Engineer: The target is a Nudix hydrolase domain-containing protein from Actinomycetes. The site is mainly one face of a helix and the loops around it, and the binder is a 78-residue minibinder.

Target sequence: MTVTGVNRLTSRVLLFDRDGRILLFLTKAPDSSGVARWLTPGGGVDKGESHLQAAIRELYEETGLLVADLGAPVWAHDFAVQWDAADHDTGHAEFFRLVVDAFEPSSELWTDDERVDVLTHRWWTGEELAATSDTYEPAELVEIAYPEHEHELP

Starting binder: RRRNDENETPEERRERLRIRALLEARLAVTYEEAKAKGLTADELRARLQAVHKEFGEEADSASHVELVIEFVAAFKAQ

In silico complex, binder last:
């Protein structure tokens, strides 16, 4: 039975180093497929949390980086769930942007599931992301990470 | 993994709040030490973050993040 009227909330962080590389985690899907894809730091918004609070918490949990603020989200995405067995009707994701000195993300605060599901991490250049055949999420990642307004494309 | 309040029993809530209070008291000690030593706000934040390891999984990350932000803000305001 599909739960009607449930909107699933997530927060994500586009985390860049000073050279414009973005941090992604290669993470196995939670379903039986086990197919891995590259994800930004982030996750679900807990009851009683704002999207901003969830972004700050997830960033800390997944990388060890604690920040007091991330400003306003730079992108948001609404979608409808089209499959009968889903536990929600819609989703809403908000993306925040942060630039830091490059660092090695800490796994000290990972959940047991993350210790099994997260295979590796990588700081990607925009060129690498644009060229890769690897799966990453969201599909819009290159467009939202490197918006046309900031740079002229060849 | 760690559930905040979606499946939390009254007993789990009480224990979470008790641990939060202990965490706050422990962070206050670090705060006062940092004031006495004249540390920077960045040095304080690093020390406050390290306190979370002393509590392990007993202290939820949301509580720790909120408290660290509050202590750092208070430190900067003095």
């Amino acid at each position: 039975m599909t739960v009607t009227g449930v909107n699933r909330l997530t927060s994500r962080v586009l985390l860049f180093d000073r050279d414009g590389r973005i941090l992604l985690f290669l993470t196995k899907a939670p379903d039986s497929s086990g197919v891995a894809r590259w994800l930004t730091p982030g996750g679900g918004v807990d009851k009683g949390e704002s999207h901003l609070q969830a972004a700050i918490r997830e960033l800390y949990e997944e990388t060890g980086l604690l920040v007091a603020d991330l400003g306003a989200p730079v992108w948001a995405h609404d979608f409808a769930v089209q499959w009968d067995a889903a536990d929600h009707d819609t989703g809403h994701a908000e993306f925040f942007r942060l630039v830091v000195d490059a660092f090695e993300p800490s796994s000290e605060l990972w959940t047991d599931d993350e210790r099994v599901d997260v295979l590796t991490h990588r700081w990607w250049t925009g060129e690498e992301l644009a060229a890769t055949s690897d799966t990453y999420e969201p599909a819009e990642l290159v467009e939202i990470a490197y918006p046309e307004h900031e740079h002229e494309l060849p | 993994r760690r559930r905040n309040d979606e499946n939390e029993t009254p007993e789990e809530r009480r224990e979470r709040l008790r641990i939060r209070a202990l965490l706050e008291a422990r962070l206050a000690v670090t705060y006062e030490e940092a004031k006495a030593k004249g540390l920077t706000a960045d040095e304080l934040r690093a020390r406050l973050q390290a306190v979370h390891k002393e509590f392990g999984e007993e202290a939820d990350s949301a509580s720790h993040v909120e408290l660290v932000i509050e202590f750092v803000a208070a430190f900067k305001a003095q």

Analyst: The structures and binding effects here all come from computation, so none is an experimental result. Each trial makes a swap in the binder and is compared with the parent sequence, meaning the best design so far.

Engineer: What does K53H do, in the binder's second helix?

Analyst: K53 forms a salt bridge with target E108. With histidine the design ranks worse, and it has no reliable bound pose. Histidine is shorter and mostly neutral, so it probably cannot keep that charge pairing.

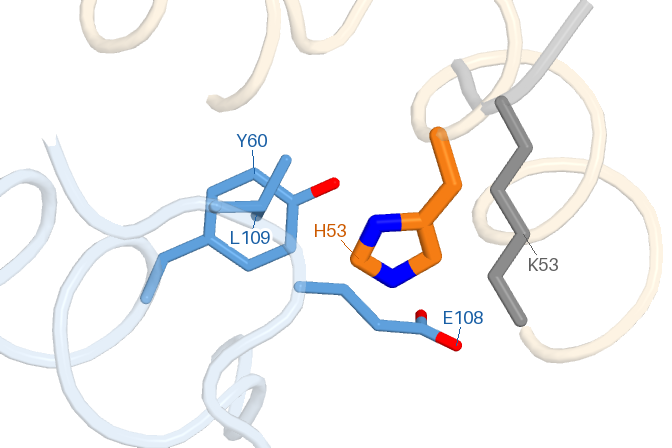
K53H overlaid on the parent pose near target Y60, E108 and L109, with the old side chain gray, the new one orange and target residues blue. In every panel, a dashed line is a polar contact in that particular model; the description keeps to bonds found in a majority of the models.

Engineer: And R45L, on the same helix?

Analyst: R45 only grazes target L66. This variant is predicted to bind more weakly. Its placement is uncertain, and so slight a starting contact does not explain the drop.

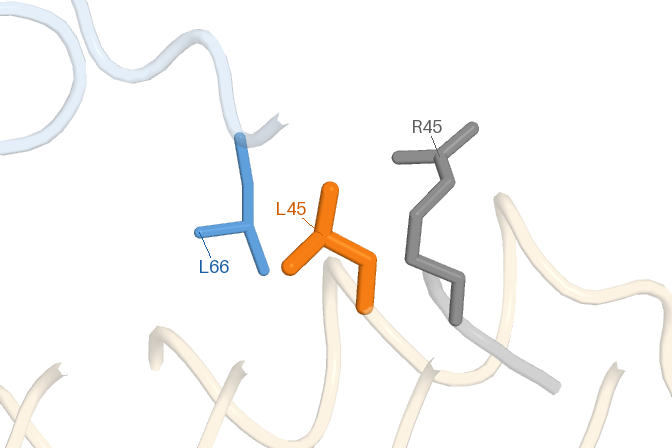
The binder swap R45L beside target L66.

Engineer: How about V65L, in the third helix?

Analyst: V65 rests against target Y60 and L66. Leucine ranks worse, with no dependable pose to inspect. Both side chains are hydrophobic, so leucine's extra length or different branching may be the trouble.

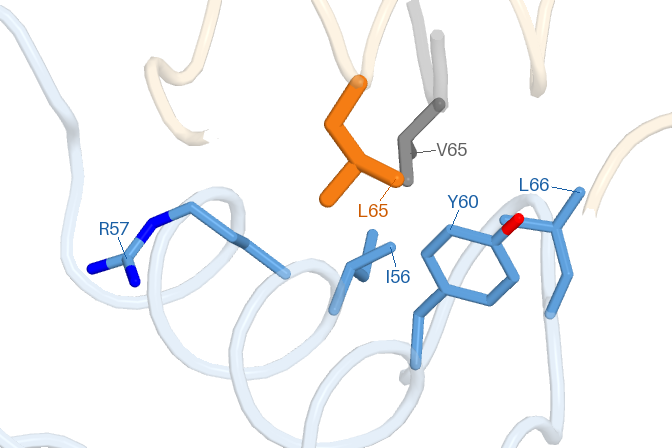
V65L among target I56, R57, Y60 and L66.

Engineer: What happens with Q49Y, in the second helix?

Analyst: Q49 hydrogen-bonds to the backbone of target G64 and lies against target L66. The prediction is weaker binding, and the new contacts are unclear. A rigid aromatic ring may be unable to present a donor where the glutamine does.

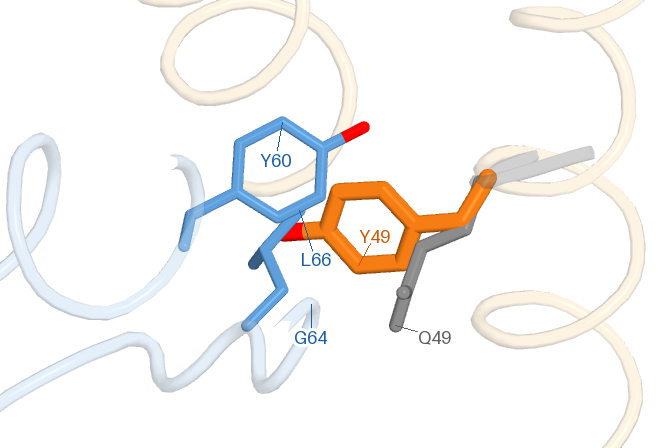
Q49Y laid onto the parent pose, with target Y60, G64 and L66.

Engineer: What about R1Q, in the binder's opening loop?

Analyst: R1 leans on target T111. The swap ranks worse and leaves the binding arrangement unresolved. Arginine's reach or charge could matter, since acidic residues flank that part of the target.

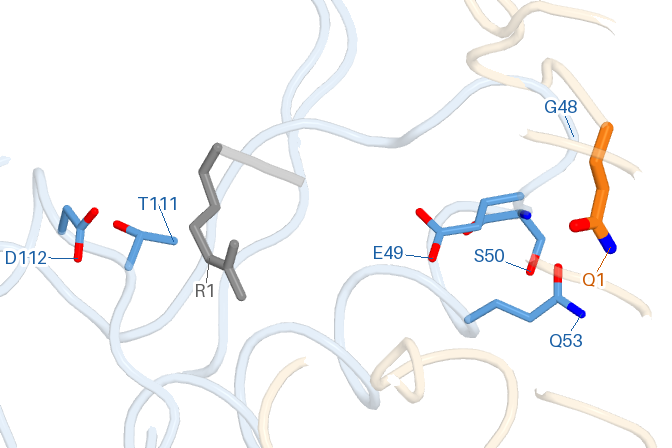
R1Q overlaid on the parent pose near target E49, Q53, T111 and D112.

Engineer: And N4R, in that same loop?

Analyst: N4 makes only glancing contact with target D46. Arginine is predicted to bind more weakly. A salt bridge to the aspartate is chemically plausible, but there is no trustworthy pose to support one or to explain the loss.

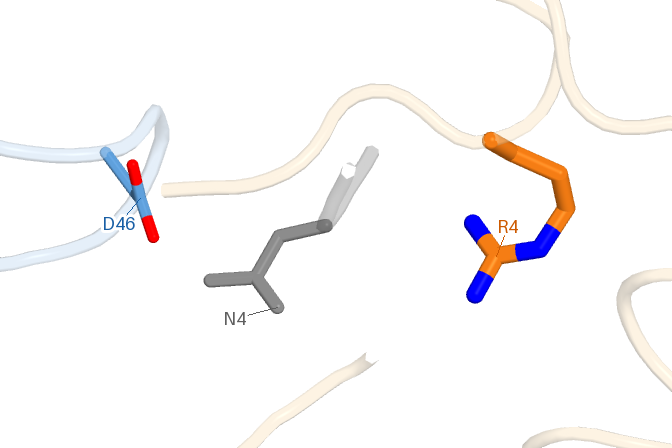
N4R placed on the parent pose beside target D46.

Engineer: How does R1M fare?

Analyst: It again replaces the arginine touching target T111, and it ranks worse, without a settled pose. Neither a polar nor a hydrophobic neutral residue stands in for R1, which suggests a role for its charged tip.

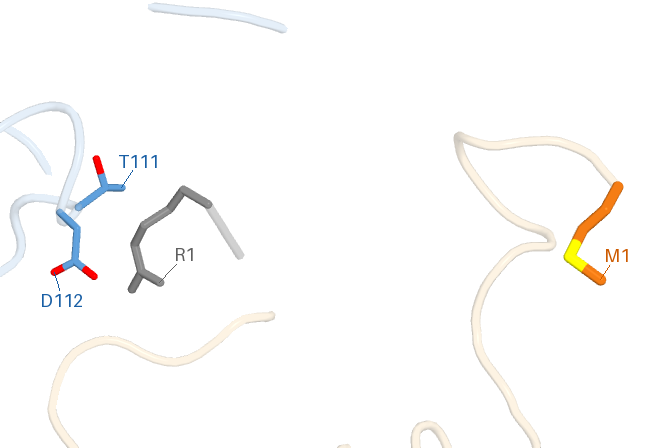
R1M superposed on the parent pose, with target T111 and D112.

Engineer: What does E66Q do, in the third helix?

Analyst: Binder E66 has no lasting contact with the target. Removing its charge gives weaker predicted binding and an uncertain placement. The contacts offer no explanation.

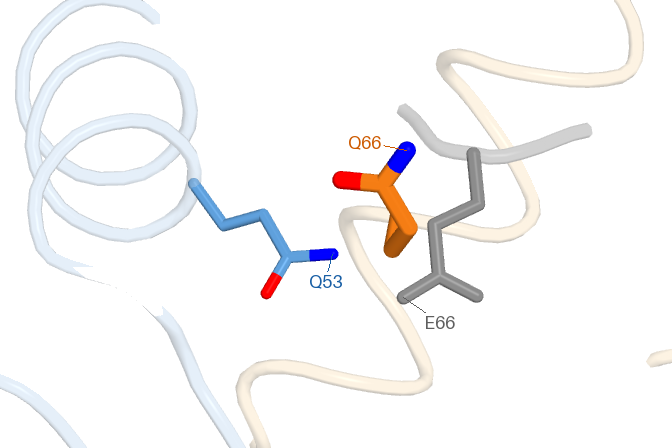
E66Q shown with target Q53.

Engineer: What about Q49H?

Analyst: This replaces the glutamine that reaches the target's G64 backbone and L66. The design ranks worse, and its contacts cannot be read reliably. Histidine can donate a hydrogen bond, but its ring may hold the donor at an unsuitable distance or angle.

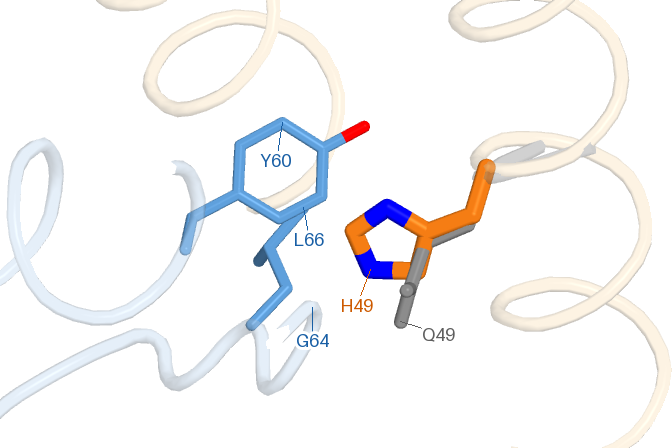
Q49H overlaid on the parent pose beside target Y60, G64 and L66.

Engineer: And Q49R?

Analyst: The same contacts with target G64 and L66 are involved. Arginine is also predicted to bind more weakly, with no clear pose. It is flexible and can donate hydrogen bonds, so those properties alone seem insufficient in this parent sequence. Its broad tip may fit poorly.

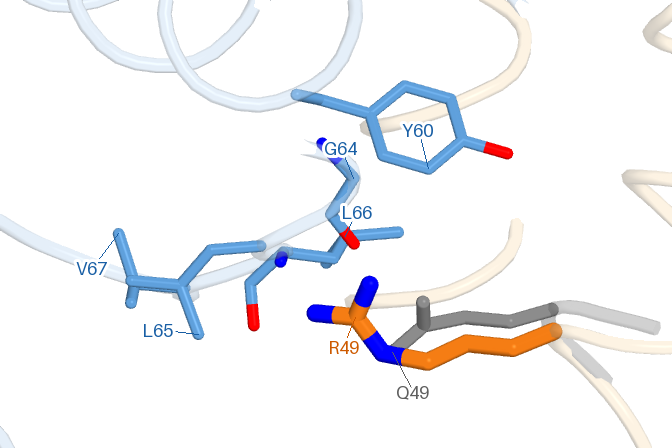
Q49R laid onto the parent pose near target Y60 and G64 through V67.

Engineer: How does V65M compare?

Analyst: The valine sits against target Y60 and L66, and methionine in its place ranks worse. No pose is reliable, but taken with leucine, the result hints that this position prefers a compact side chain.

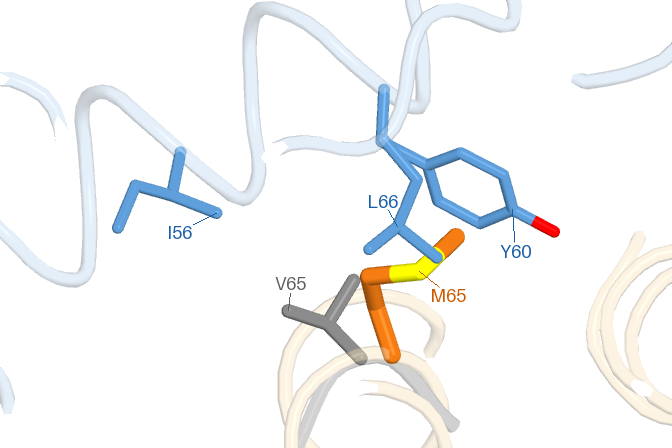
V65M superposed on the parent pose, with target I56, Y60 and L66.

Engineer: What about G56D, in the loop between the binder's second and third helices?

Analyst: G56 does not consistently touch the target. Aspartate ranks worse and leaves the placement in doubt, so the starting design is still the parent sequence. Glycine allows backbone angles that other residues disfavor, and this turn may rely on them.

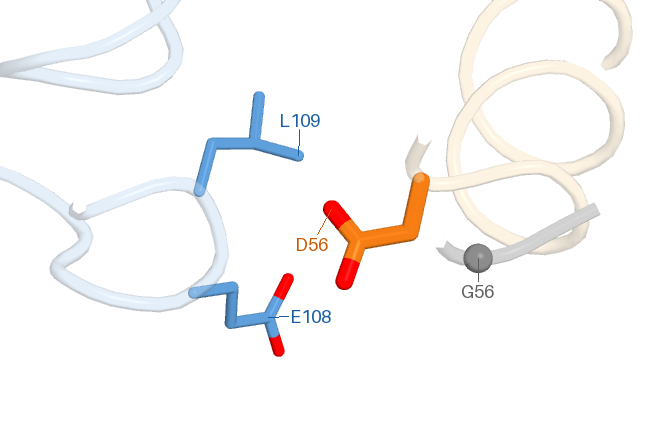
G56D placed on the parent pose near target E108 and L109.

Engineer: What does A62R do, in the third helix?

Analyst: A62 just brushes target E49 and R57. With arginine the design ranks far better and becomes the parent sequence. R62 hydrogen-bonds to the backbone of target K47 and lies against target R57. Its length probably lets it anchor a loop beyond alanine's reach.

The whole pose also shifts. Binder R45 gains a hydrogen bond to the backbone of target L66 and contact with target V67, while binder V65 meets target I56. Binder E57 moves away from the like-charged target D112. The salt bridge from binder K53 to target E108 is lost, as is the hydrogen bond from binder H64 to target Y60. Some of the gain may therefore come from the new seating.

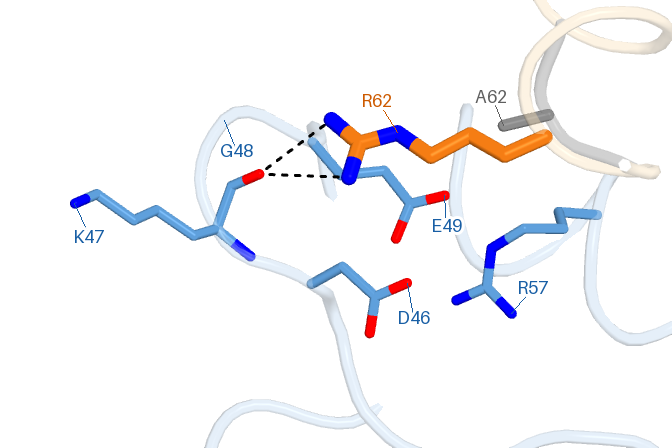
A62R with target D46, K47, G48, E49 and R57.

Engineer: With R62 in place, what about H64F, on the same helix?

Analyst: H64 now rests on target Y60 without a hydrogen bond. The variant is predicted to bind more tightly, and the swap is carried forward. F64 contacts both Y60 and L66 on the target. A nonpolar ring likely suits this aromatic and aliphatic patch better than histidine's polar one.

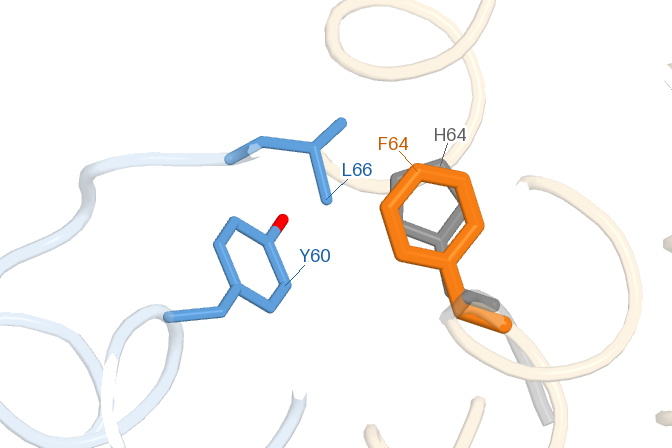
H64F beside target Y60 and L66.

Engineer: How does R45L fare in this parent sequence?

Analyst: Here R45 hydrogen-bonds to the backbone of target L66 and touches target L66 and V67. Leucine ranks better and is kept. L45 holds on to both hydrophobic neighbors without the hydrogen bond, while binder V65 loses contact with target Y60.

The same swap ranks worse in the starting design. The shifted pose probably gives leucine a hydrophobic surface to cover, without the cost of partly burying a charge.

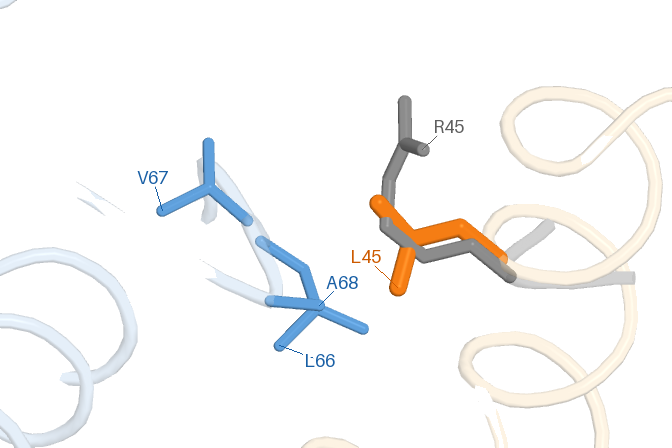
R45L with target L66, V67 and A68.

Engineer: What happens with R3Y, in the opening loop?

Analyst: R3 has no persistent partner on the target. The ranking is about the same, so the parent sequence stays. Tyrosine finds no stable contact either, which likely explains the indifference.

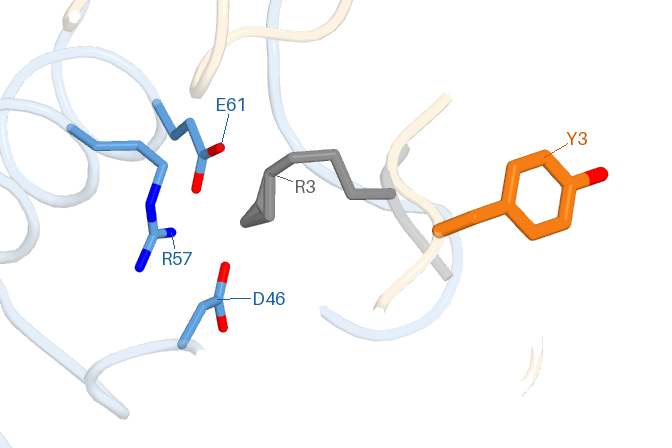
R3Y shown with target D46, R57 and E61.

Engineer: And R2H, next door?

Analyst: R2 also lacks a regular target contact. Predicted binding is essentially unchanged, and the swap is not kept. Histidine is just as unengaged, so this position seems to add little to the interface.

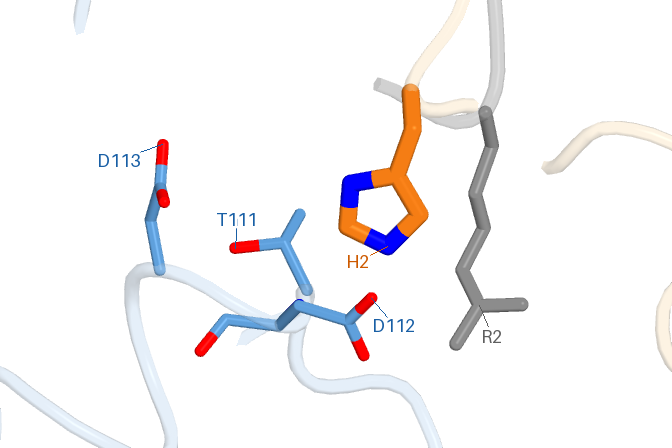
R2H near target T111, D112 and D113, with the parent binder laid onto the variant's pose.

Engineer: What about Q49K?

Analyst: Q49 now touches target Y60 and L66 and still bonds to the target's G64 backbone. Lysine ranks about level, so glutamine stays. K49 keeps the backbone bond and the Y60 contact but lets go of L66, while binder K53 regains its salt bridge to target E108. Those changes may offset each other. Because the parent sequence differs, this does not show that lysine beats the earlier replacements.

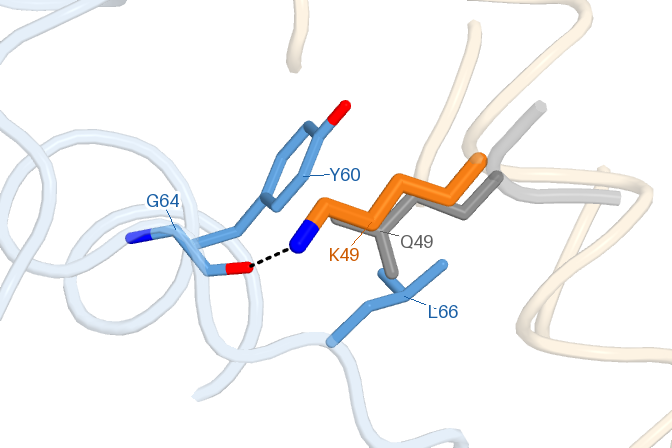
Q49K beside target Y60, G64 and L66.

Engineer: What does V65E do?

Analyst: V65 now sits against target I56 and R57. Glutamate is predicted to bind far more weakly, so valine remains. E65 touches target I56, R57 and Y60 and hydrogen-bonds to the R57 backbone, but binder R62 loses a bond that it makes to the target's G48 backbone in the parent sequence. Pressing a larger, charged group into this largely nonpolar spot probably costs more than the added contacts return.

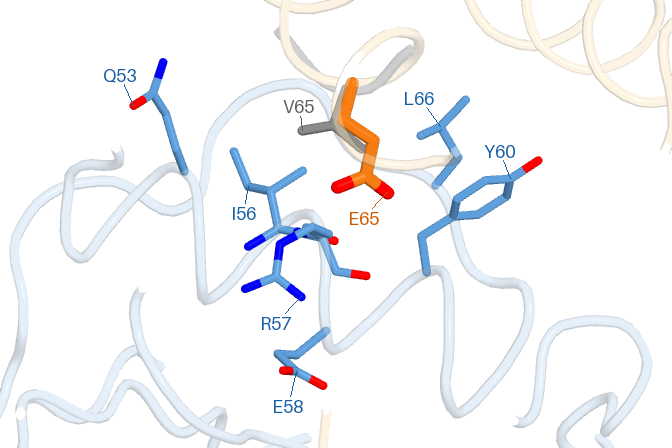
V65E among target Q53, I56, R57, E58, Y60 and L66.

Engineer: Which design is best overall?

Analyst: The one carrying R45L+A62R+H64F. It ranks far better than the start, and its interface is predicted with confidence.

Final binder: RRRNDENETPEERRERLRIRALLEARLAVTYEEAKAKGLTADELLARLQAVHKEFGEEADSRSFVELVIEFVAAFKAQ

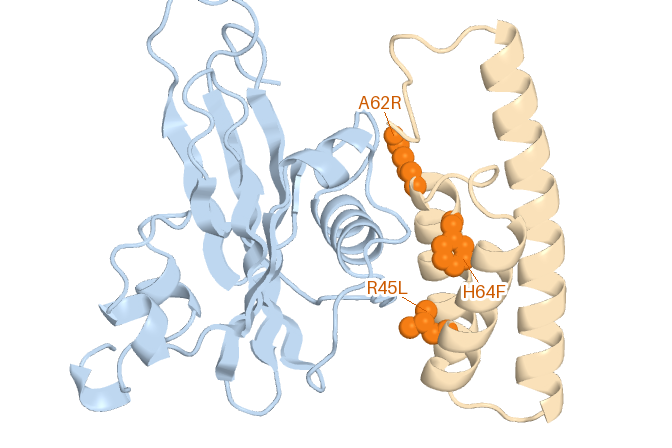
The final complex, with the target pale blue, the binder pale orange and side chains that differ from the start as orange spheres.

Engineer: So what does this target want from a binder?

Analyst: The predictions favor hydrogen bonds to the target's loop backbones around a hydrophobic center. Arginine at binder position 62 brings the largest gain, reaching the backbones of target K47 and G48 and lying against target R57. With that anchor present, they favor phenylalanine at binder position 64 against target Y60 and L66, and leucine at binder position 45 against target L66 and V67.

Binder position 65 does best with compact valine on target I56 and R57. Position 49 suits a slender donor to the target's G64 backbone, either glutamine or, in the final setting, lysine. Binder R1 is worth keeping against target T111. Binder H52, S61, V68, I69 and V72 complete the modelled interface, though no swap tests them.

Above all, the predictions argue against glutamate at binder position 65. In the starting design they also disfavor longer hydrophobic residues there, rings or arginine at 49, and K53H, N4R, G56D and E66Q. Those preferences may depend on the pose, as R45L suggests, so a swap is best judged in the sequence that will carry it.